Reshaping a nanobody against an archaeal pentapeptide repeat protein

The surface covered by the binder lay in loops toward the C-terminal end of a pentapeptide repeat-containing protein from a Micrarchaeota archaeon, where hydrophobic and charged side chains sat beside exposed backbone. All structures and effects on binding described here came from computer prediction, and none from a laboratory test.

The target, possibly one domain of the protein: MGMIKSAKESGKAVDLRSKSLSGVDLSKLDLSEAKLSRANLKGANLSKANLERADLSDANLEGANLTDANLAFAKLDRANFKKTNLTGVDLSKVDMDNVKD

The starting nanobody: QVQLVESGGGSVQAGGSLRLSCAASGNINSVFSMGWFRQGPGKEREGVASIRRRNGKTYYTDSVKGRFTISQDNAKNTIYLQMNSLKPEDTAMYFCAGTAIVGTLPDELGEYAYWGRGTQVTVSS

Structure prediction before any mutation:
């Protein structure tokens, strides 16, 4: 939480690359353009989070809750999406062709 | 919300064919997969086939492989089940269902949140 607040105050993108965030509550956060590549988000709560243009390449999202999240234009290549809940996500604005499921 | 409406059921002799349709409406942009389920007399509801909406990837239960084909027309928000070589044991109420959970297989009924009312298929010997 402090890292996210600090990055936003400095105008820098949130950097959570390779972080272990399994089961963490990240709901409703502004993670737009966040660097989340290779992050472990297994079972994380990302409901209503803003992930617009975030880099989630190679991230583990297995079982994560993305209900009502904004994933528009996010990088999702090779991310693990098995059992991820996408209820309310507008999939017309995301490329999921190269995700693991 | 998502509404699902099945059609195309009816009665047919063994060896015959039927084509079921399921039209989806409402907030369908979050629906990742759709599928067909069935419940025969005195039996539990079971999965039949599913299709991933974005790339058309299909899954089938063993009892229908080679005889049934699931397909979709995304311009009409509709999925189909072509049922060939029908047997009396295919007699069931057939349901259309949808899920926003990624990678849901036909046997994972609890992950499907949207359901139609069903259409009856009766196959006489």
């Amino acid at each position: 939480m402090g890292m996210i607040k600090s990055a936003k105050e400095s105008g820098k993108a949130v950097d959570l690359r390779s972080k272990s965030l399994s089961g963490v509550d990240l709901s409703k956060l502004d993670l737009s353009e966040a660097k989340l590549s290779r992050a472990n988000l297994k079972g994380a709560n990302l409901s209503k989070a803003n992930l617009e243009r975030a880099d989630l390449s190679d991230a583990n999202l297995e079982g994560a809750n993305l209900t009502d999240a904004n994933l528009a234009f996010a990088k999702l290549d090779r991310a693990n999406f098995k059992k991820t809940n996408l209820t309310g996500v507008d999939l017309s604005k995301v490329d999921m062709d190269n995700v693991k499921d | 919300q998502v509404q699902l409406v099945e059609s195309g059921g009816g009665s047919v002799q063994a060896g015959g064919s039927l084509r079921l349709s399921c039209a989806a409406s409402g907030n369908i942009n979050s629906v990742f997969s759709m599928g067909w389920f069935r419940q025969g007399p005195g039996k539990e509801r079971e999965g039949v086939a599913s299709i991933r909406r974005r790339n058309g990837k299909t899954y089938y239960t063993d009892s229908v492989k080679g005889r049934f084909t699931i397909s979709q027309d995304n311009a009409k928000n509709t999925i189909y089940l072509q049922m060939n070589s029908l047997k009396p044991e295919d007699t069931a109420m057939y349901f259309c269902a949808g899920t926003a959970i990624v990678g849901t297989l036909p046997d994972e009924l609890g992950e499907y949140a949207y359901w139609g009312r069903g259409t009856q298929v009766t196959v006489s010997s």

Numbering is sequential along each chain, with no antibody scheme applied. Every change was made in the binder, on the best version so far, called the working design.

The first design combined R54K in CDR2 with I101N in CDR3. R54 had rested on target M96, and I101 on target K83 and N85. The variant was predicted to bind much worse. No reliable pose emerged, so neither change could be singled out, and the starting sequence stayed.

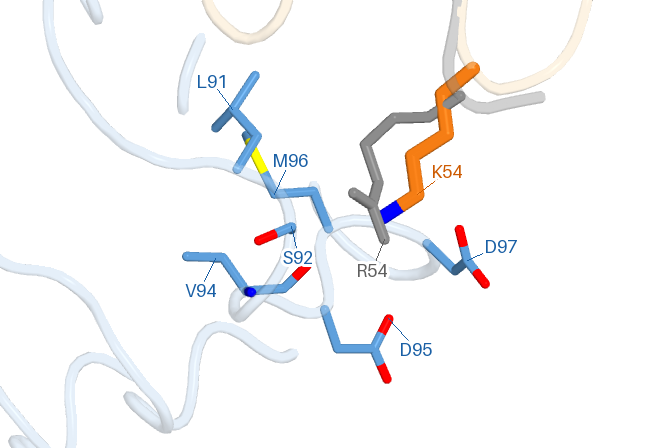
R54K near target M96 and D97, with the old side chain gray, the new one orange and target residues blue. Throughout, dashed lines are the polar contacts of just the one model drawn; the description keeps to bonds found in a majority of the models.

Next came S30L in CDR1 with E111W in CDR3. S30 had lain against target T87, G88 and V89, while E111 formed a salt bridge with target K83. With both applied, binding was predicted to weaken greatly. Again the binder found no convincing placement. Added bulk or the lost charge could have been responsible, and the pair was dropped.

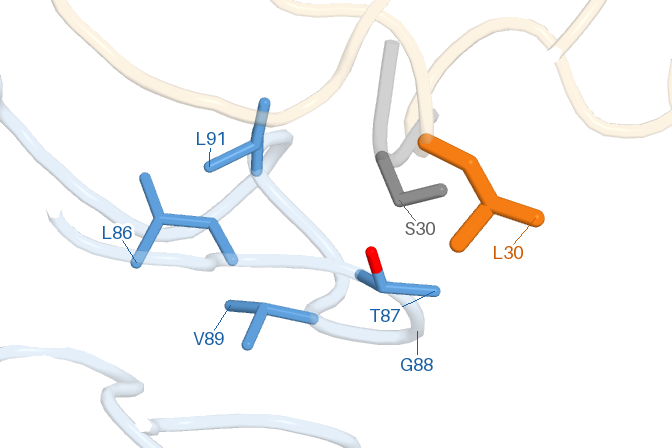
S30L beside target T87, G88 and V89.

V31Y and R54N followed. V31, in CDR1, had made no consistent contact, and R54 lay on target M96. In predicted binding this was an improvement, and it became the working design. Y31 packed against target L86, M96 and D101 and hydrogen-bonded to D101, which N54 only grazed. Binder N29 traded its backbone hydrogen bond with target L91 for bonds to the backbone of L86 and V89, and S30 left target T87 and G88. Tyrosine plausibly suited a greasy patch bordered by an acid, though the pairing left the credit undivided.

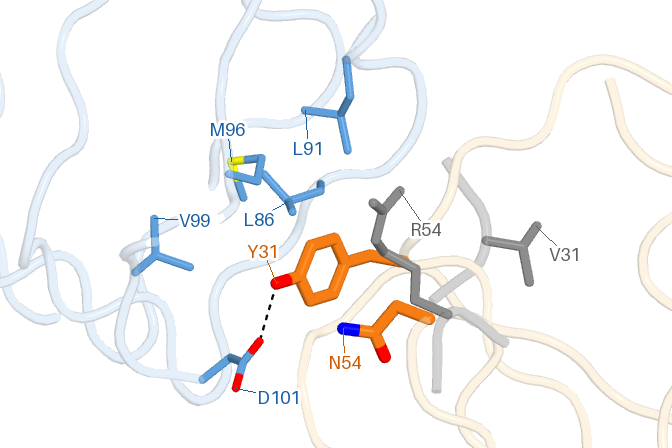
V31Y and R54N among target L86, M96 and D101, with the old binder laid onto the new pose.

N29Y replaced the asparagine that now bonded to the backbone of target L86 and V89 and touched L91. This variant was predicted to bind worse, and was set aside. Y29 lay on target T87 and G88 instead, and Y31 lost its hydrogen bond to target D101. The ring apparently could not stand in for a small amide that reached the backbone.

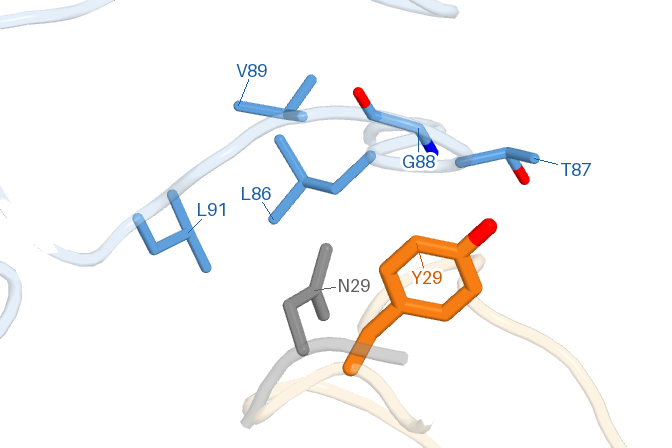
N29Y by target L86 through V89 and L91.

N54H altered the residue that skimmed target D101. Binding was expected to strengthen, and the histidine was kept. H54 hydrogen-bonded to that aspartate, while binder R52 gave up its salt bridge to it. The imidazole may simply have reached the carboxylate better than the shorter amide.

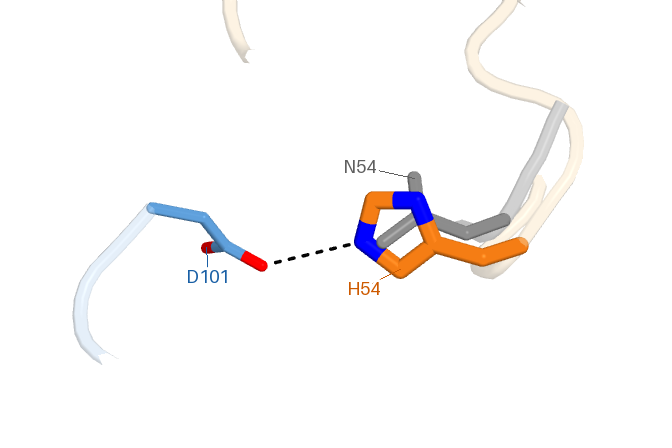
N54H next to target D101.

F32I changed a CDR1 residue with no regular target contact. In predicted binding it was a long step backward, so F32 stayed. I32 reached target M96, but N29 lost its bonds to the backbone of target L86 and V89, and Y31 came off L86. The phenylalanine had probably been holding the loop in shape.

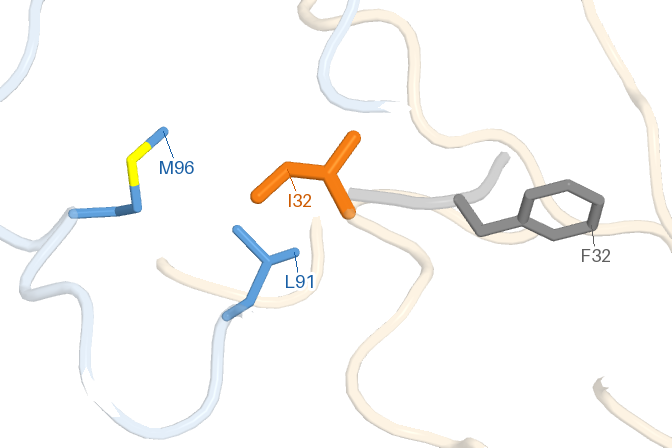
F32I near target L91 and M96.

E108D shortened a CDR3 acid that had formed a salt bridge with target K83. The variant was expected to bind less well and was discarded. D108 made no lasting contact, suggesting that the charge needed glutamate's extra methylene to reach the lysine.

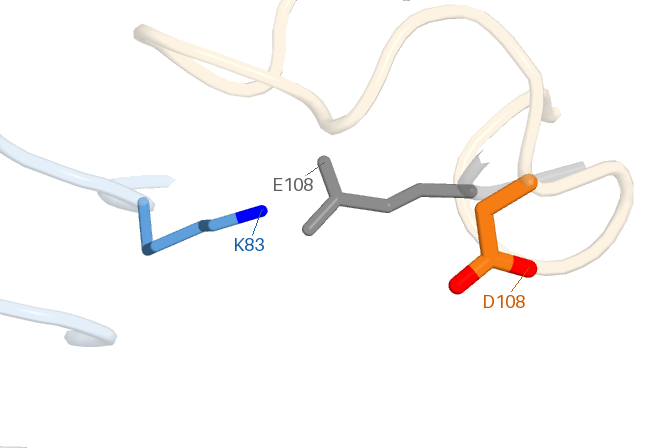
E108D and target K83.

V102P changed a CDR3 valine that packed on target F81, L86 and D101 and paired its backbone with that of K83 and T84. Binding was predicted to fall sharply. No dependable pose was found, and valine stayed. Proline lacks an amide hydrogen and restricts the backbone, either of which could have spoiled the pairing.

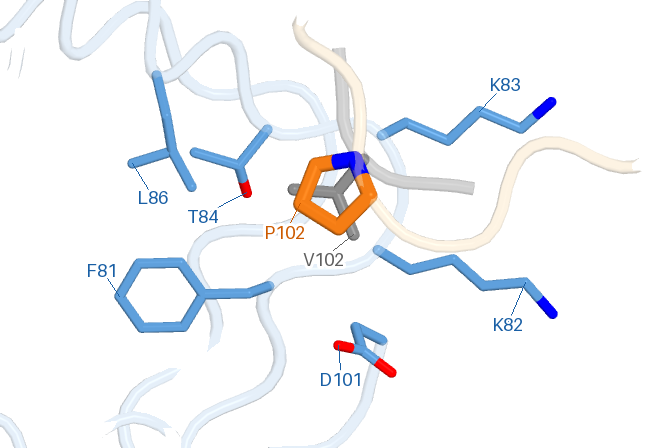
V102P among target F81, K83, T84 and L86.

G103L put a side chain on the neighboring glycine, which had only brushed target K83. For modelled binding this was a major setback, and it was not retained. L103 found no stable contact, although R52 regained its salt bridge to target D101. The contacts did not explain the loss; perhaps the loop needed glycine's flexibility.

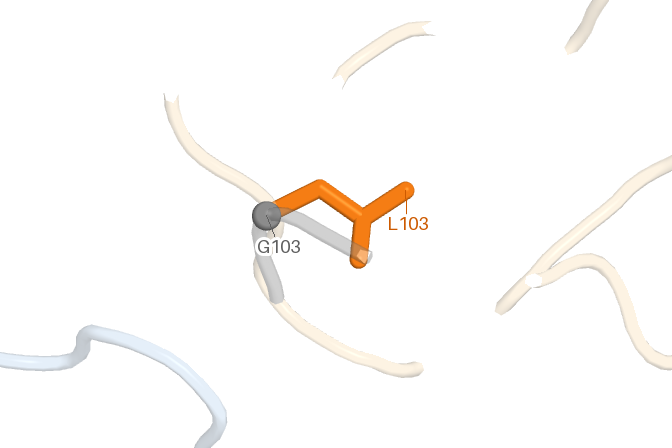
G103L, with no target residue close enough to draw.

V102E returned to the valine lying against target F81, L86 and D101. This variant was computed to bind far worse. It gave no trustworthy pose and was abandoned. A carboxylate would presumably have been unwelcome between hydrophobic side chains and another acid.

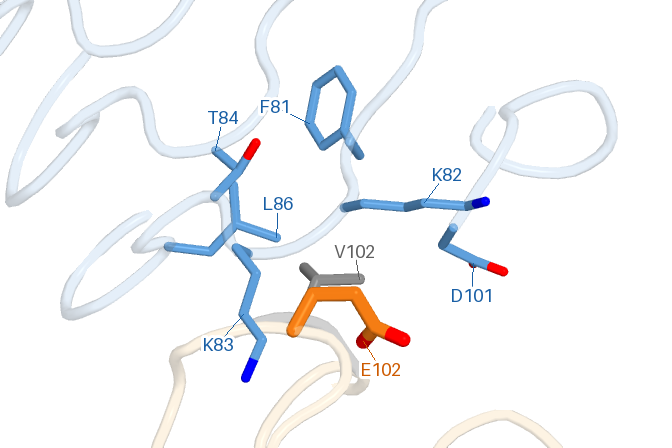
V102E near target F81, L86 and D101.

E111D shortened the other glutamate at target K83, one that both packed on the lysine and formed a salt bridge with it. Binding was expected to remain about the same, and the working design kept E111. D111 lost the packing but held the salt bridge, so charge seemed to matter more than length here.

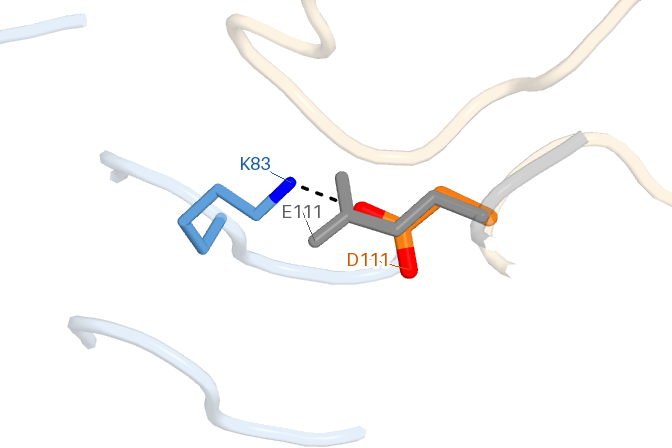
E111D and target K83.

V102M offered a longer hydrophobic side chain in place of the valine on target F81, L86 and D101. In predicted binding it was a large step down, and valine again remained. M102 preserved the backbone pairing and that packing, and even reached target M96, but Y31 lost its hold on target D101. Methionine may have crowded the tyrosine, an extra contact coming at a neighbor's expense.

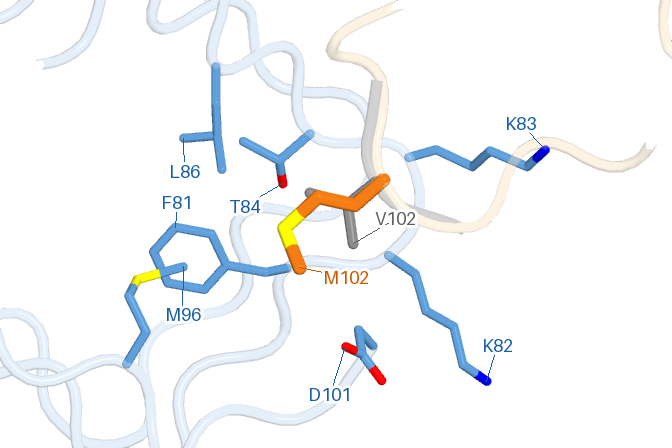
V102M among target F81, L86, M96 and D101.

P106I changed a CDR3 proline that had no persistent contact with the target. The variant was predicted to bind better, and it became the working design. I106 made no such contact either, so the interface offered no explanation. An effect on the loop's conformation was possible.

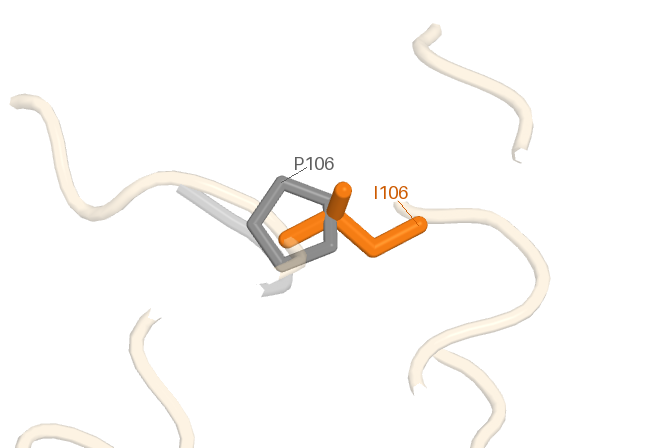
P106I, with no target residue within drawing range.

N29G removed the side chain that bonded to the backbone of target L86 and V89 and rested on L91. Binding was predicted to weaken markedly, and N29 was retained. G29 made a backbone hydrogen bond with target L91 and S30 moved onto T87 and G88, while Y31 lost its packing on target L86, L91 and M96. Without the amide, CDR1 seemed to slip back toward its starting arrangement.

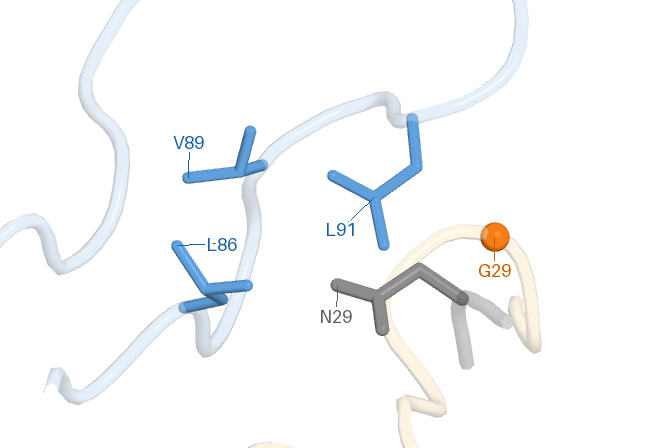
N29G beside target L86, V89 and L91.

S30N enlarged a serine that made only glancing contact with target L91. In modelled binding this was a step backward, so serine stayed. N30 touched L91 just as lightly, leaving the cause unclear.

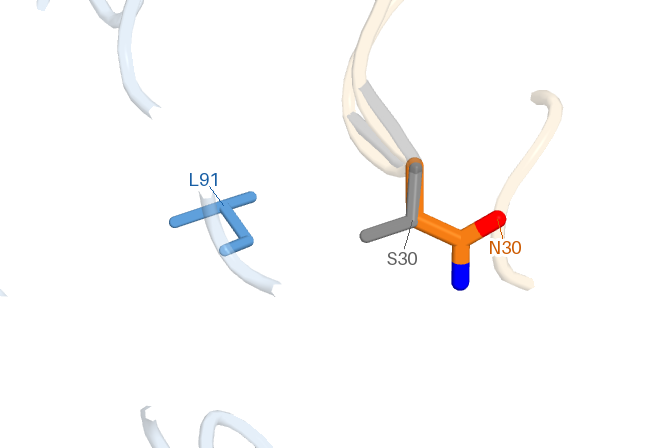
S30N near target L91.

Y31I was then paired with H54N. Y31 had packed on target L86, L91, M96 and D101 and hydrogen-bonded to D101, whereas H54 by now only grazed that aspartate. The variant was predicted to bind worse and was not taken forward. I31 merely brushed target L91, N54 bonded to target D97 and the backbone of M96, and N29 shifted from the target's L86 and V89 backbone to D90 and the L91 backbone. Losing the ring may have unseated CDR1, but the two changes could not be separated here.

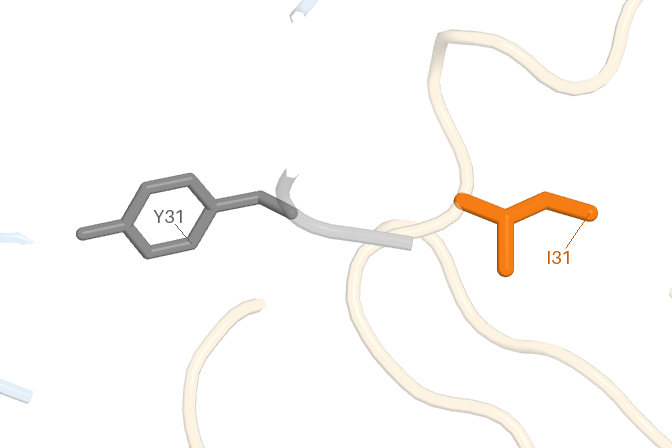
Y31I, with the old binder laid onto the new pose and no target residue close enough to draw.

H54N was also made alone, replacing the histidine at the fringe of target D101. Binding was expected to weaken, and H54 stayed. N54 made similarly faint contact, so the contacts gave no clear reason. The result did agree with the earlier preference for histidine, and it meant that Y31I could not be assigned all the blame in the preceding pair.

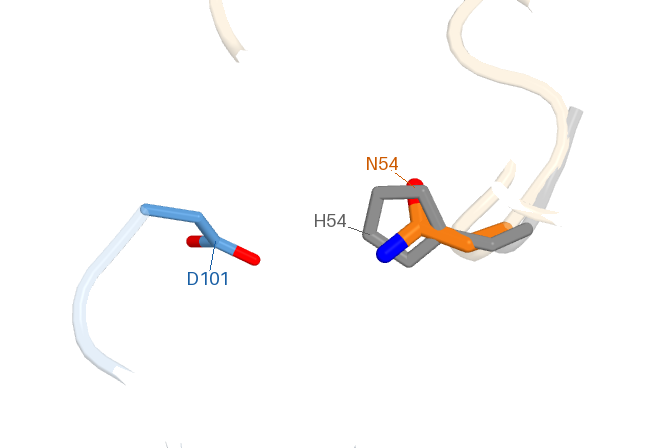
H54N next to target D101.

The best design overall carried V31Y, R54H and P106I. It was predicted to bind far better than the start, with a confidently modelled interface.

Its sequence: QVQLVESGGGSVQAGGSLRLSCAASGNINSYFSMGWFRQGPGKEREGVASIRRHNGKTYYTDSVKGRFTISQDNAKNTIYLQMNSLKPEDTAMYFCAGTAIVGTLIDELGEYAYWGRGTQVTVSS

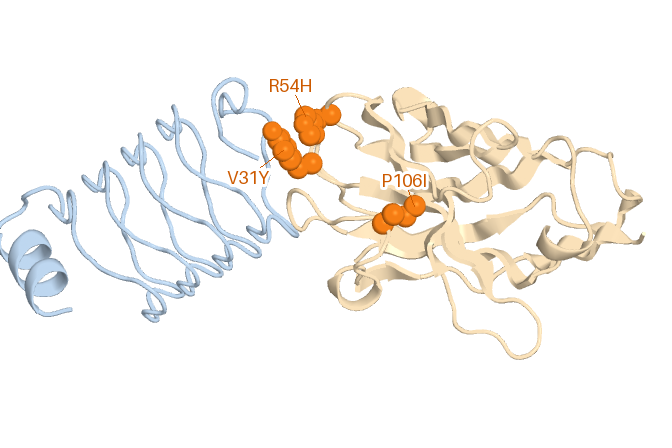
The final complex, with the target pale blue, the binder pale orange and side chains that differ from the start as orange spheres.

The predictions favored a binder that gripped this target's exposed backbone from two loops. In CDR3, A100 paired with the backbone of target L86 and V102 with that of K83 and T84, while I101 packed on target K83 and N85. Position 102 did best with compact, hydrophobic valine against target F81 and L86. Target K83 called for acids, with glutamate's reach at binder position 108 and either glutamate or aspartate at 111. In CDR1, the favored arrangement had asparagine at 29 bonding to the backbone of target L86 and V89, and tyrosine at 31 covering L86, L91 and M96 while bonding to D101.

Away from the main contacts, the predictions preferred histidine to asparagine at binder position 54 and isoleucine to proline at 106, and favored leaving S30, F32 and G103 alone. They argued against proline, an acid or a longer side chain at 102, against tyrosine or glycine at 29, and against gaining a new contact at the cost of those made by N29 and Y31.